# Side-chain substitutions in a minibinder against peptidyl-tRNA hydrolase

The target was peptidyl-tRNA hydrolase.

Target sequence: MVLVARKDLKLSAGKLAVQCAHAATSCTLVATRNEKRLFERWKNNGARKICLQVDNLQSLQVIAGQAQSANLITHIVKDAGHTEIPPGTVTVLGIGPGPRRSIDAIVRELKPY

Starting binder: MKKFKDFEKMSAKEFIAFFFELIDLFLDDPELLEELLEKLDEFFKQGPDDGDLEVAEKIVKKFLEKFKRKN

Predicted structure:
């Protein structure tokens, strides 16, 4: 499972952590409901979660579109407007759990957060 | 699991890792994961401001206590 965060938003540590936790929890719940074999395999291999970064919304949307086209579990977290940016601002994208090769093909060039 | 003594000194990366560990405790309990998601949603709907770290800490402490009582 990977979490893709917008570094350009400069969220506080607490807000960013909650945003990432929301994405990770949402993706996990979808896997338990709809992809039980993928979920169990991911869980039994250590339930690995990696936080990556992108520099802007456009880059995040490209990654989201690629993950959706690959039929990967995706979840988009939107902020309620706690920064100077408008309500509904996209902050974090969750991808997976899912096949590692499929996820890596999409995110391999992204930097760790 | 890391202890909560230094929440005010935690980086974003450390906080993220701490929440990921919390989620890992509940992987066998979807009901607790759903409760966690509801609390995380409430965080987004609350007014903003200087309490973000404190609110995040309260969520973590609450769910660690729930885990200990169930296990």
């Amino acid at each position: 499972m990977v979490l893709v965060a917008r570094k350009d938003l400069k969220l506080s540590a607490g807000k960013l952590a909650v945003q990432c936790a929301h994405a990770a929890t949402s993706c996990t719940l979808v896997a338990t409901r709809n992809e039980k074999r993928l979920f169990e395999r991911w869980k039994n291999n250590g339930a690995r979660k990696i936080c990556l970064q992108v520099d802007n919304l456009q880059s995040l949307q490209v990654i989201a579109g690629q993950a959706q086209s690959a039929n990967l579990i995706t979840h988009i977290v939107k902020d309620a407007g706690h920064t100077e940016i408008p309500p509904g601002t996209v902050t974090v994208l969750g991808i997976g759990p899912g096949p590692r090769r499929s996820i890596d093909a999409i995110v391999r060039e992204l930097k760790p957060y | 699991m890391k202890k909560f003594k230094d929440f005010e000194k935690m980086s974003a990366k450390e906080f993220i890792a701490f929440f990921f560990e919390l989620i890992d405790l509940f992987l066998d309990d979807p009901e607790l994961l759903e409760e966690l998601l509801e609390k995380l949603d409430e965080f987004f709907k609350q007014g903003p401001d200087d309490g973000d770290l404190e609110v995040a800490e309260k969520i973590v402490k609450k769910f660690l206590e729930k885990f200990k009582r169930k296990n």

All structures and outcomes here are computed predictions, untested by experiment.

## The hydrophobic face and its neighbouring loops

The L40A variant was predicted to be a worse binder than the starting design, which stayed the reference, the best design so far. Leu40, in the binder's second helix, had rested against the target's Val18, Ala21 and His22. Alanine reached only His22, and binder Phe20 also lost target Ala24. A methyl group was probably too small to cover this largely nonpolar surface.

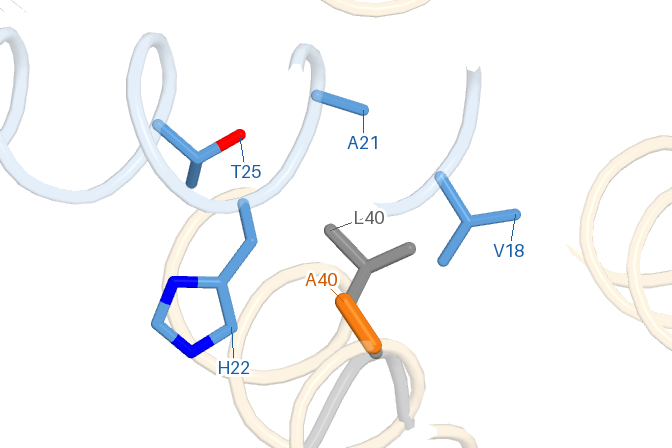
L40A beside target Val18, Ala21, His22 and Thr25, with the old side chain gray, the new one orange and target residues blue. Each close-up shows one of several predicted models, with close polar atoms joined by dashes; the text counts only contacts that most of the models share.

For F15A+L40G+Q46L, the verdict was a predicted loss. In the binder's first helix, Ala15 kept target Ala13 but gave up Ala17, while Gly40 made no lasting contact. Loop residue 46 switched its backbone hydrogen bond from target His82 to Lys15. Removing two large hydrophobic side chains plausibly hurt, although their effects could not be separated from that of Q46L.

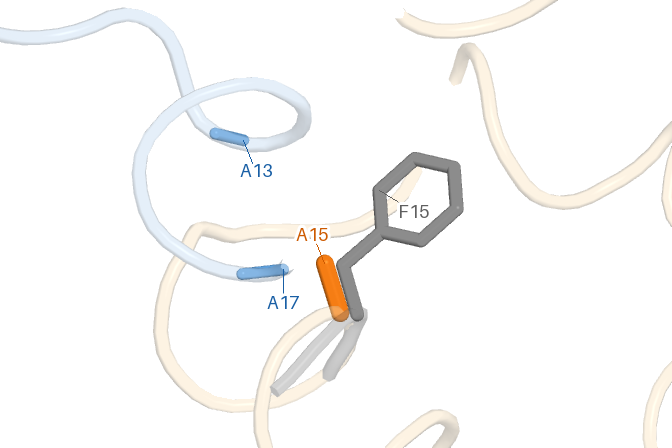
F15A with target Ala13 and Ala17.

The L27P variant was expected to associate with the target less readily than the reference. Leu27, in the loop between the binder's first two helices, had nestled against target Phe39, Trp42 and Lys43. Proline held none of these, and the binder shifted, drawing its Ile16 and Phe20 away from target Cys20. Proline's short ring and constrained backbone probably suited this aromatic patch poorly.

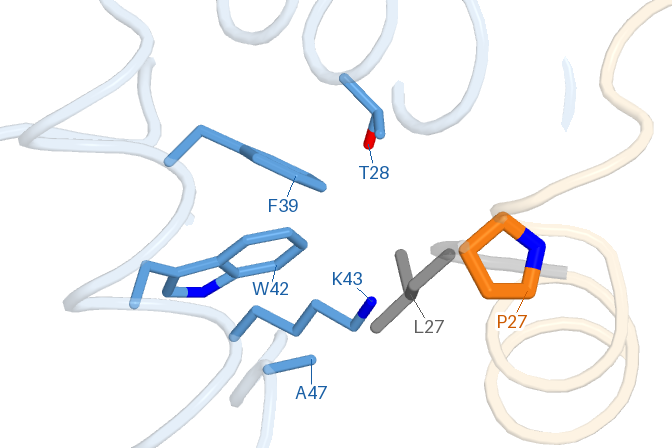
L27P with target Phe39, Trp42 and Lys43.

## Along the binder's second helix

The E34R variant was predicted to bind about as well as the reference and was not kept. Binder Glu34 had lain against target Leu29 and formed a salt bridge with Arg33, whereas arginine only grazed Leu29. That the charge could be reversed suggests the salt bridge contributed little, as is common for ion pairs exposed to water.

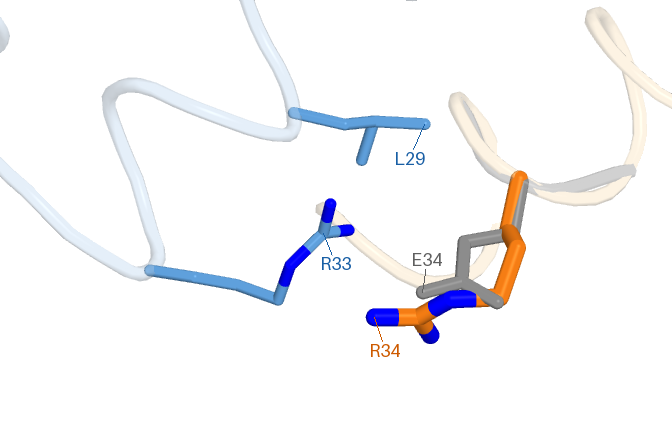
E34R with target Leu29 and Arg33.

E34L+L36F+L40V came out as a predicted loss. Binder Leu34 merely brushed target His22, Thr25 and Ser26, and Phe36 found no stable partner. Val40 retained target Val18 but lost Ala21 and His22, and the binder settled into a different position. Shortening residue 40 had again accompanied a setback, though the other substitutions may have shared the blame.

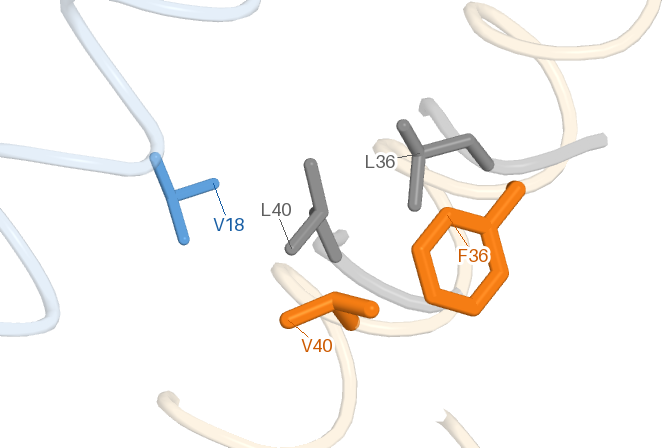
L40V and L36F with target Val18, the old binder superimposed on the new pose.

## The central helices and the loop after them

The M10I+F20R+F43D variant was expected to associate far less readily than the reference. It could not be placed reliably on the target, so its contacts were unknown. Binder Met10 had been peripheral, but Phe20 had lain among target Leu3, Cys20, Ala24 and Lys49, and Phe43 against Lys15 and Val18. Burying charges in place of these rings would be costly, and Arg20 might also have been repelled by target Lys49.

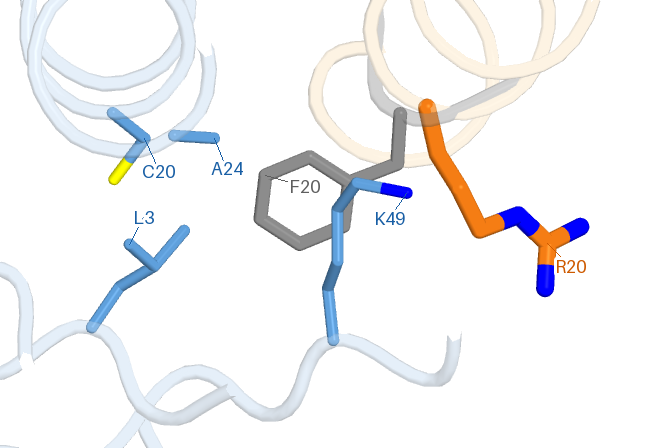
F20R with target Leu3, Cys20, Ala24 and Lys49.

The I16Y+L33W+P48S variant was predicted to be a far worse binder than the reference. No trustworthy arrangement of the complex emerged. Binder Ile16 had fitted among target Leu16, Ala17, Cys20 and Cys51, with Leu33 against Thr25 and Leu29, and Pro48 against His82. Bulky aromatics may have overcrowded the first two sites, while serine may have loosened the loop.

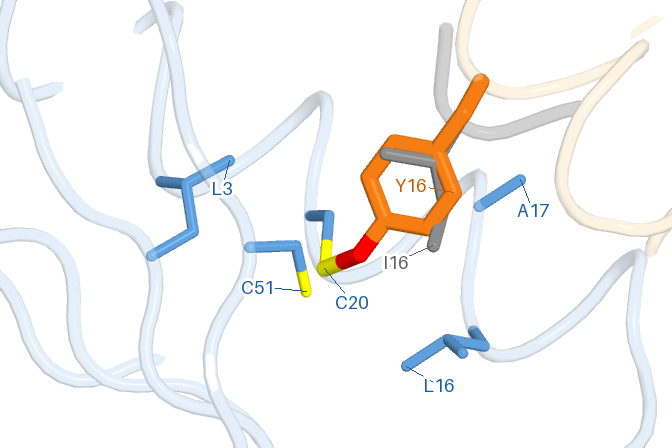
I16Y with target Leu3, Leu16, Ala17, Cys20 and Cys51.

For D52E, the predicted verdict was neutral, and the reference stood. The binder's loop residue Asp52 had formed a salt bridge with target Lys15. The longer glutamate still leaned on Lys15 but hydrogen-bonded to Ser12 instead, apparently trading one polar interaction for another of similar value.

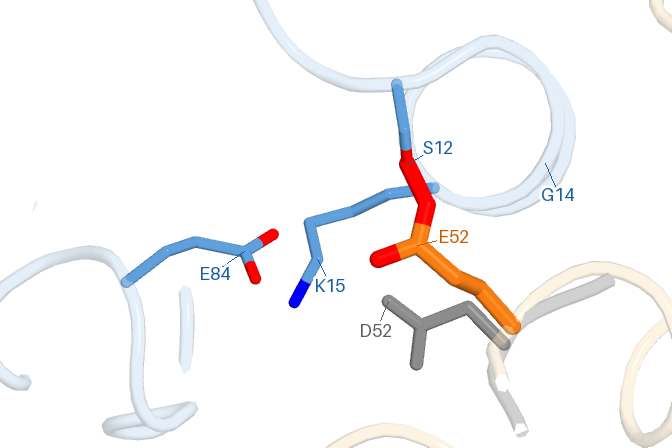
D52E with target Ser12, Gly14, Lys15 and Glu84.

The I23R+D41S+A56I variant was expected to associate much less readily than the reference. Its position on the target was too uncertain to interpret. Binder Ile23 had touched target Ala21 and Lys49, Asp41 had hydrogen-bonded to His22, and Ala56, in the third helix, had skimmed Val18. A positive charge beside Lys49, a lost hydrogen bond and added bulk were all possible causes.

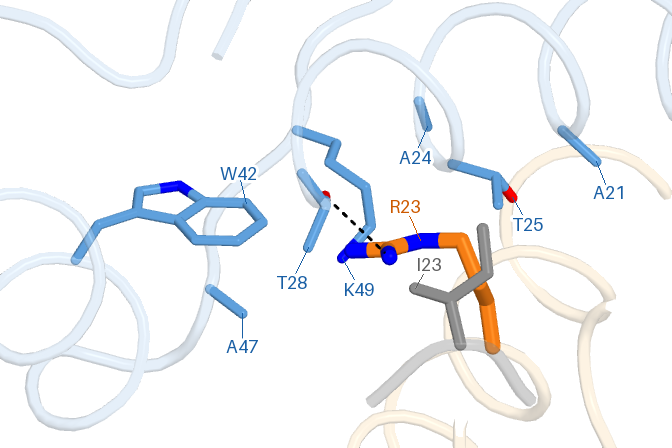
I23R with target Ala21, Ala24, Thr25 and Lys49.

## The edges of the interface

The P30L+E34F+D50K variant was predicted to be a far better binder and became the reference. Near the start of the binder's second helix, Pro30 had only grazed target Leu29, but leucine settled against both Thr28 and Leu29. Phe34 covered target Thr25 and Leu29, giving up glutamate's salt bridge. Residue 50 made no persistent contact before or after.

The binder also shifted, bringing its Leu37 onto target Ala21 and its Phe44 onto Gly14, while its Ile16 and Phe20 left Cys20. Broader hydrophobic cover around target Leu29 was a likely explanation, but no substitution was tested alone, and D50K could have acted through overall charge.

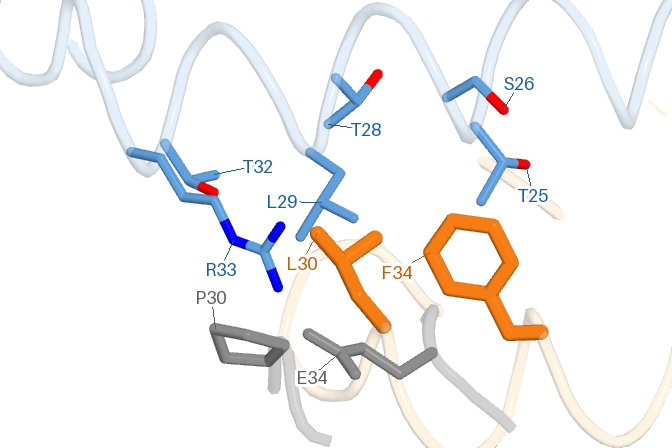
E34F and P30L with target Thr25, Thr28, Leu29 and Arg33.

Adding A12Q gave a predicted gain, and this variant became the reference. At the start of the binder's first helix, Ala12 had touched only target Ala13. Glutamine extended to Leu16 and Tyr113 as well. Its length probably let it pack against these residues while its amide stayed near water. This evidently outweighed the loss of binder Phe15's contact with target Ala17, and of Ile16's with Ala17 and Cys51.

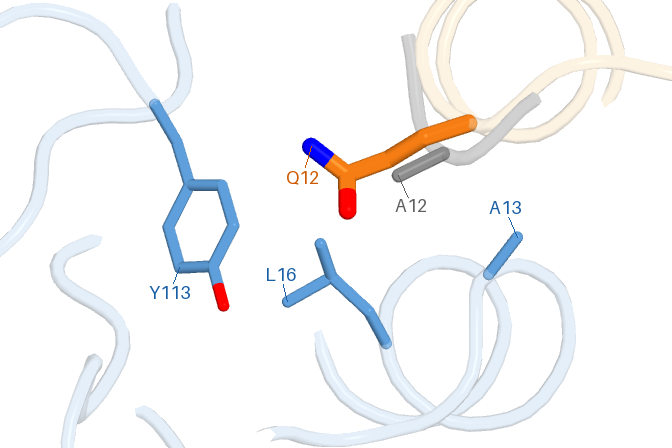
A12Q with target Ala13, Leu16 and Tyr113.

## The loop facing target Trp42 and Lys43

The I23E+L27F+K45Y variant was expected to associate less readily than the new reference. Binder Glu23 left target Ala21 but formed a salt bridge with Lys49 and a hydrogen bond to Thr28. Phe27 spread further over the surface around target Trp42, and Tyr45 kept the backbone hydrogen bond to Ser12 while adding Thr83.

Elsewhere, binder Asp28 lost its salt bridge with target Lys43, and Gln46 its hydrogen bond to the Leu9 backbone. These losses, or the cost of stripping water from Glu23, may have outweighed the added contacts.

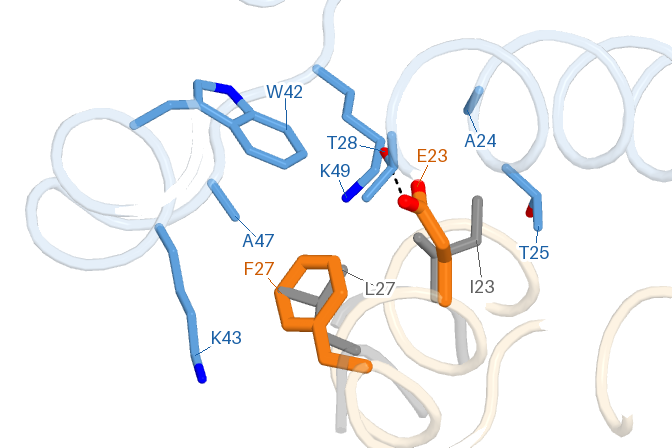
L27F and I23E with target Thr28, Trp42, Lys43 and Lys49.

The F15L+L27E+L33M variant was predicted to be a worse binder than the reference. Binder Leu15 exchanged target Gly14 for Ala17, and Met33 stayed on Thr25 as leucine had. Glu27 lost target Trp42 and paired with Lys43, while the binder's Asp28 lost that same partner. The new salt bridge may therefore have merely replaced an old one, at the expense of hydrophobic packing. Binder Gln46 also loosened its hold on target Leu11 and Ser12.

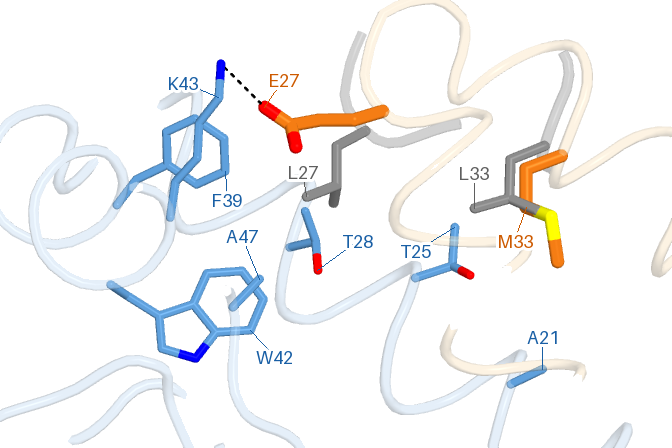
L27E and L33M with target Thr25, Phe39, Trp42 and Lys43.

## The surface around target Val18 and Ala21

For I16N+F34L+F44Y, the verdict was a large predicted loss. Binder Asn16 lost isoleucine's contact with target Leu16, and Leu34 kept Thr25 and Leu29 but not Ser26. Tyr44 retained target Gly14 and Val18 and added Lys15. Binder Leu27 also left target Trp42, and the Asp28 salt bridge disappeared. A polar amide in the greasy site at position 16 was one plausible cause, and the missing ring at 34 another.

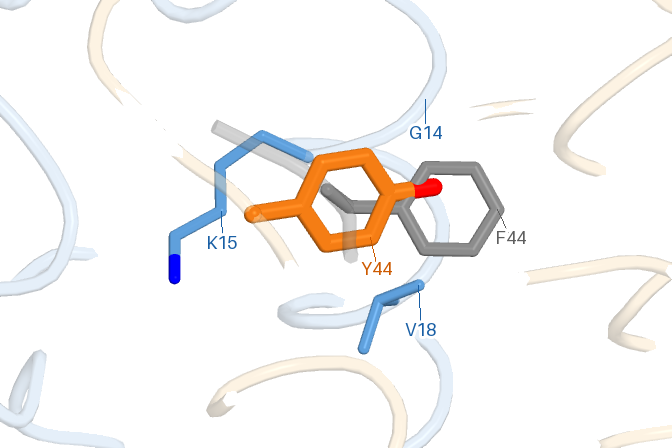
F44Y with target Gly14, Lys15 and Val18.

The F15Y+F19M+D28N variant was expected to associate far less readily than the reference. Binder Tyr15 kept phenylalanine's partners, target Ala13 and Gly14. Met19 held target Ala17 and Ala21 but lost Val18, and Asn28 reduced the salt bridge with Lys43 to a hydrogen bond. Binder Lys45 also lost its backbone bond to target Ser12. These modest changes did not fully explain so large a drop.

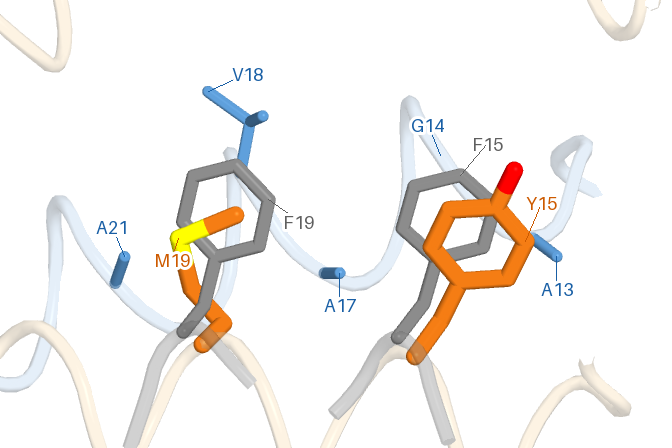
F19M and F15Y with target Ala13, Gly14, Ala17, Val18 and Ala21.

The S11D+F19A+L37V variant was predicted to be a much worse binder than the reference. Binder residue 11 remained marginal, and Val37 preserved leucine's contacts with target Ala21 and His22. Ala19, however, reached only Ala17, losing Val18 and Ala21. Both variants that removed the Phe19 ring fared far worse, suggesting that it anchors the interface, although neither isolated it.

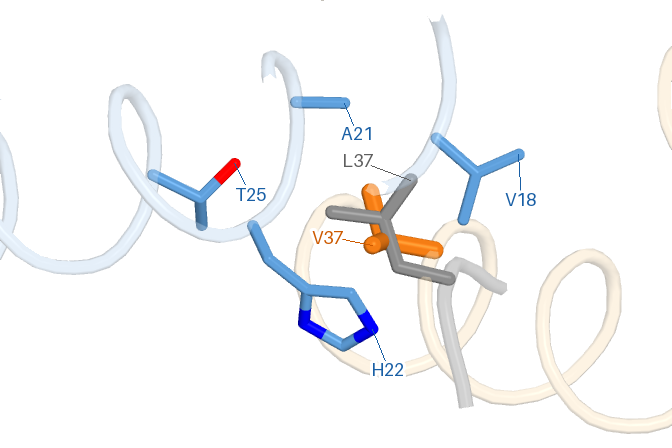
L37V with target Val18, Ala21, His22 and Thr25.

## The binding surface as a whole

The best design carried A12Q+P30L+E34F+D50K. It was predicted to bind far better than the starting design, with a confidently modelled interface.

Final binder: MKKFKDFEKMSQKEFIAFFFELIDLFLDDLELLFELLEKLDEFFKQGPDKGDLEVAEKIVKKFLEKFKRKN

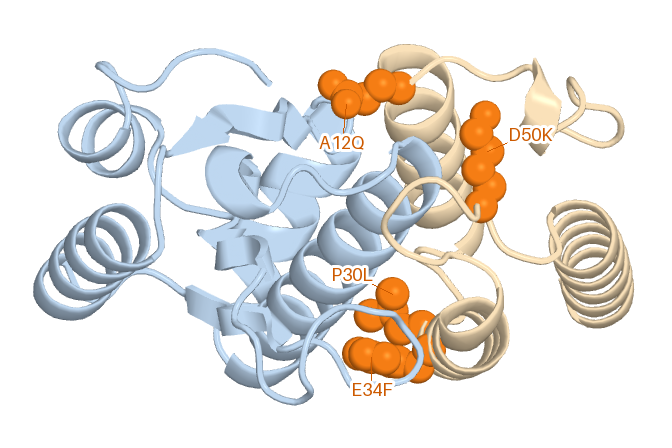
The final complex, with the target pale blue, the binder pale orange and side chains that differ from the start as orange spheres.

The predictions favor broad hydrophobic cover of the target helix running from Ala13 to Leu29. On the binder, that means rings at Phe15, Phe19, Phe20 and Phe44, with branched aliphatic side chains at Ile16, Ile23, Leu33 and Leu37. Leu40 was preferred to smaller residues in the starting pose, although it was not a main contact in the final one. Leu27 suits the patch at target Trp42 and Lys43.

At the edges, the predictions favor the reach of binder Gln12 toward target Leu16 and Tyr113, and Leu30 with Phe34 around target Leu29, a pair that succeeded in company with D50K. Polar contacts frame this surface: binder Asp24 and Asp28 pair with target Lys49 and Lys43, Asp41 hydrogen-bonds to His22, and Lys45 and Gln46 hold the target loop from Leu9 to Ser12.

The predictions argue against proline at binder position 27 and alanine at 40. Less directly, since the evidence came from combined substitutions, they discourage shrinking the aromatic anchors, crowding position 16, or putting polar or charged groups at 16, 20, 23 and 27. A new salt bridge or a wider spread of contacts did not by itself ensure better predicted binding.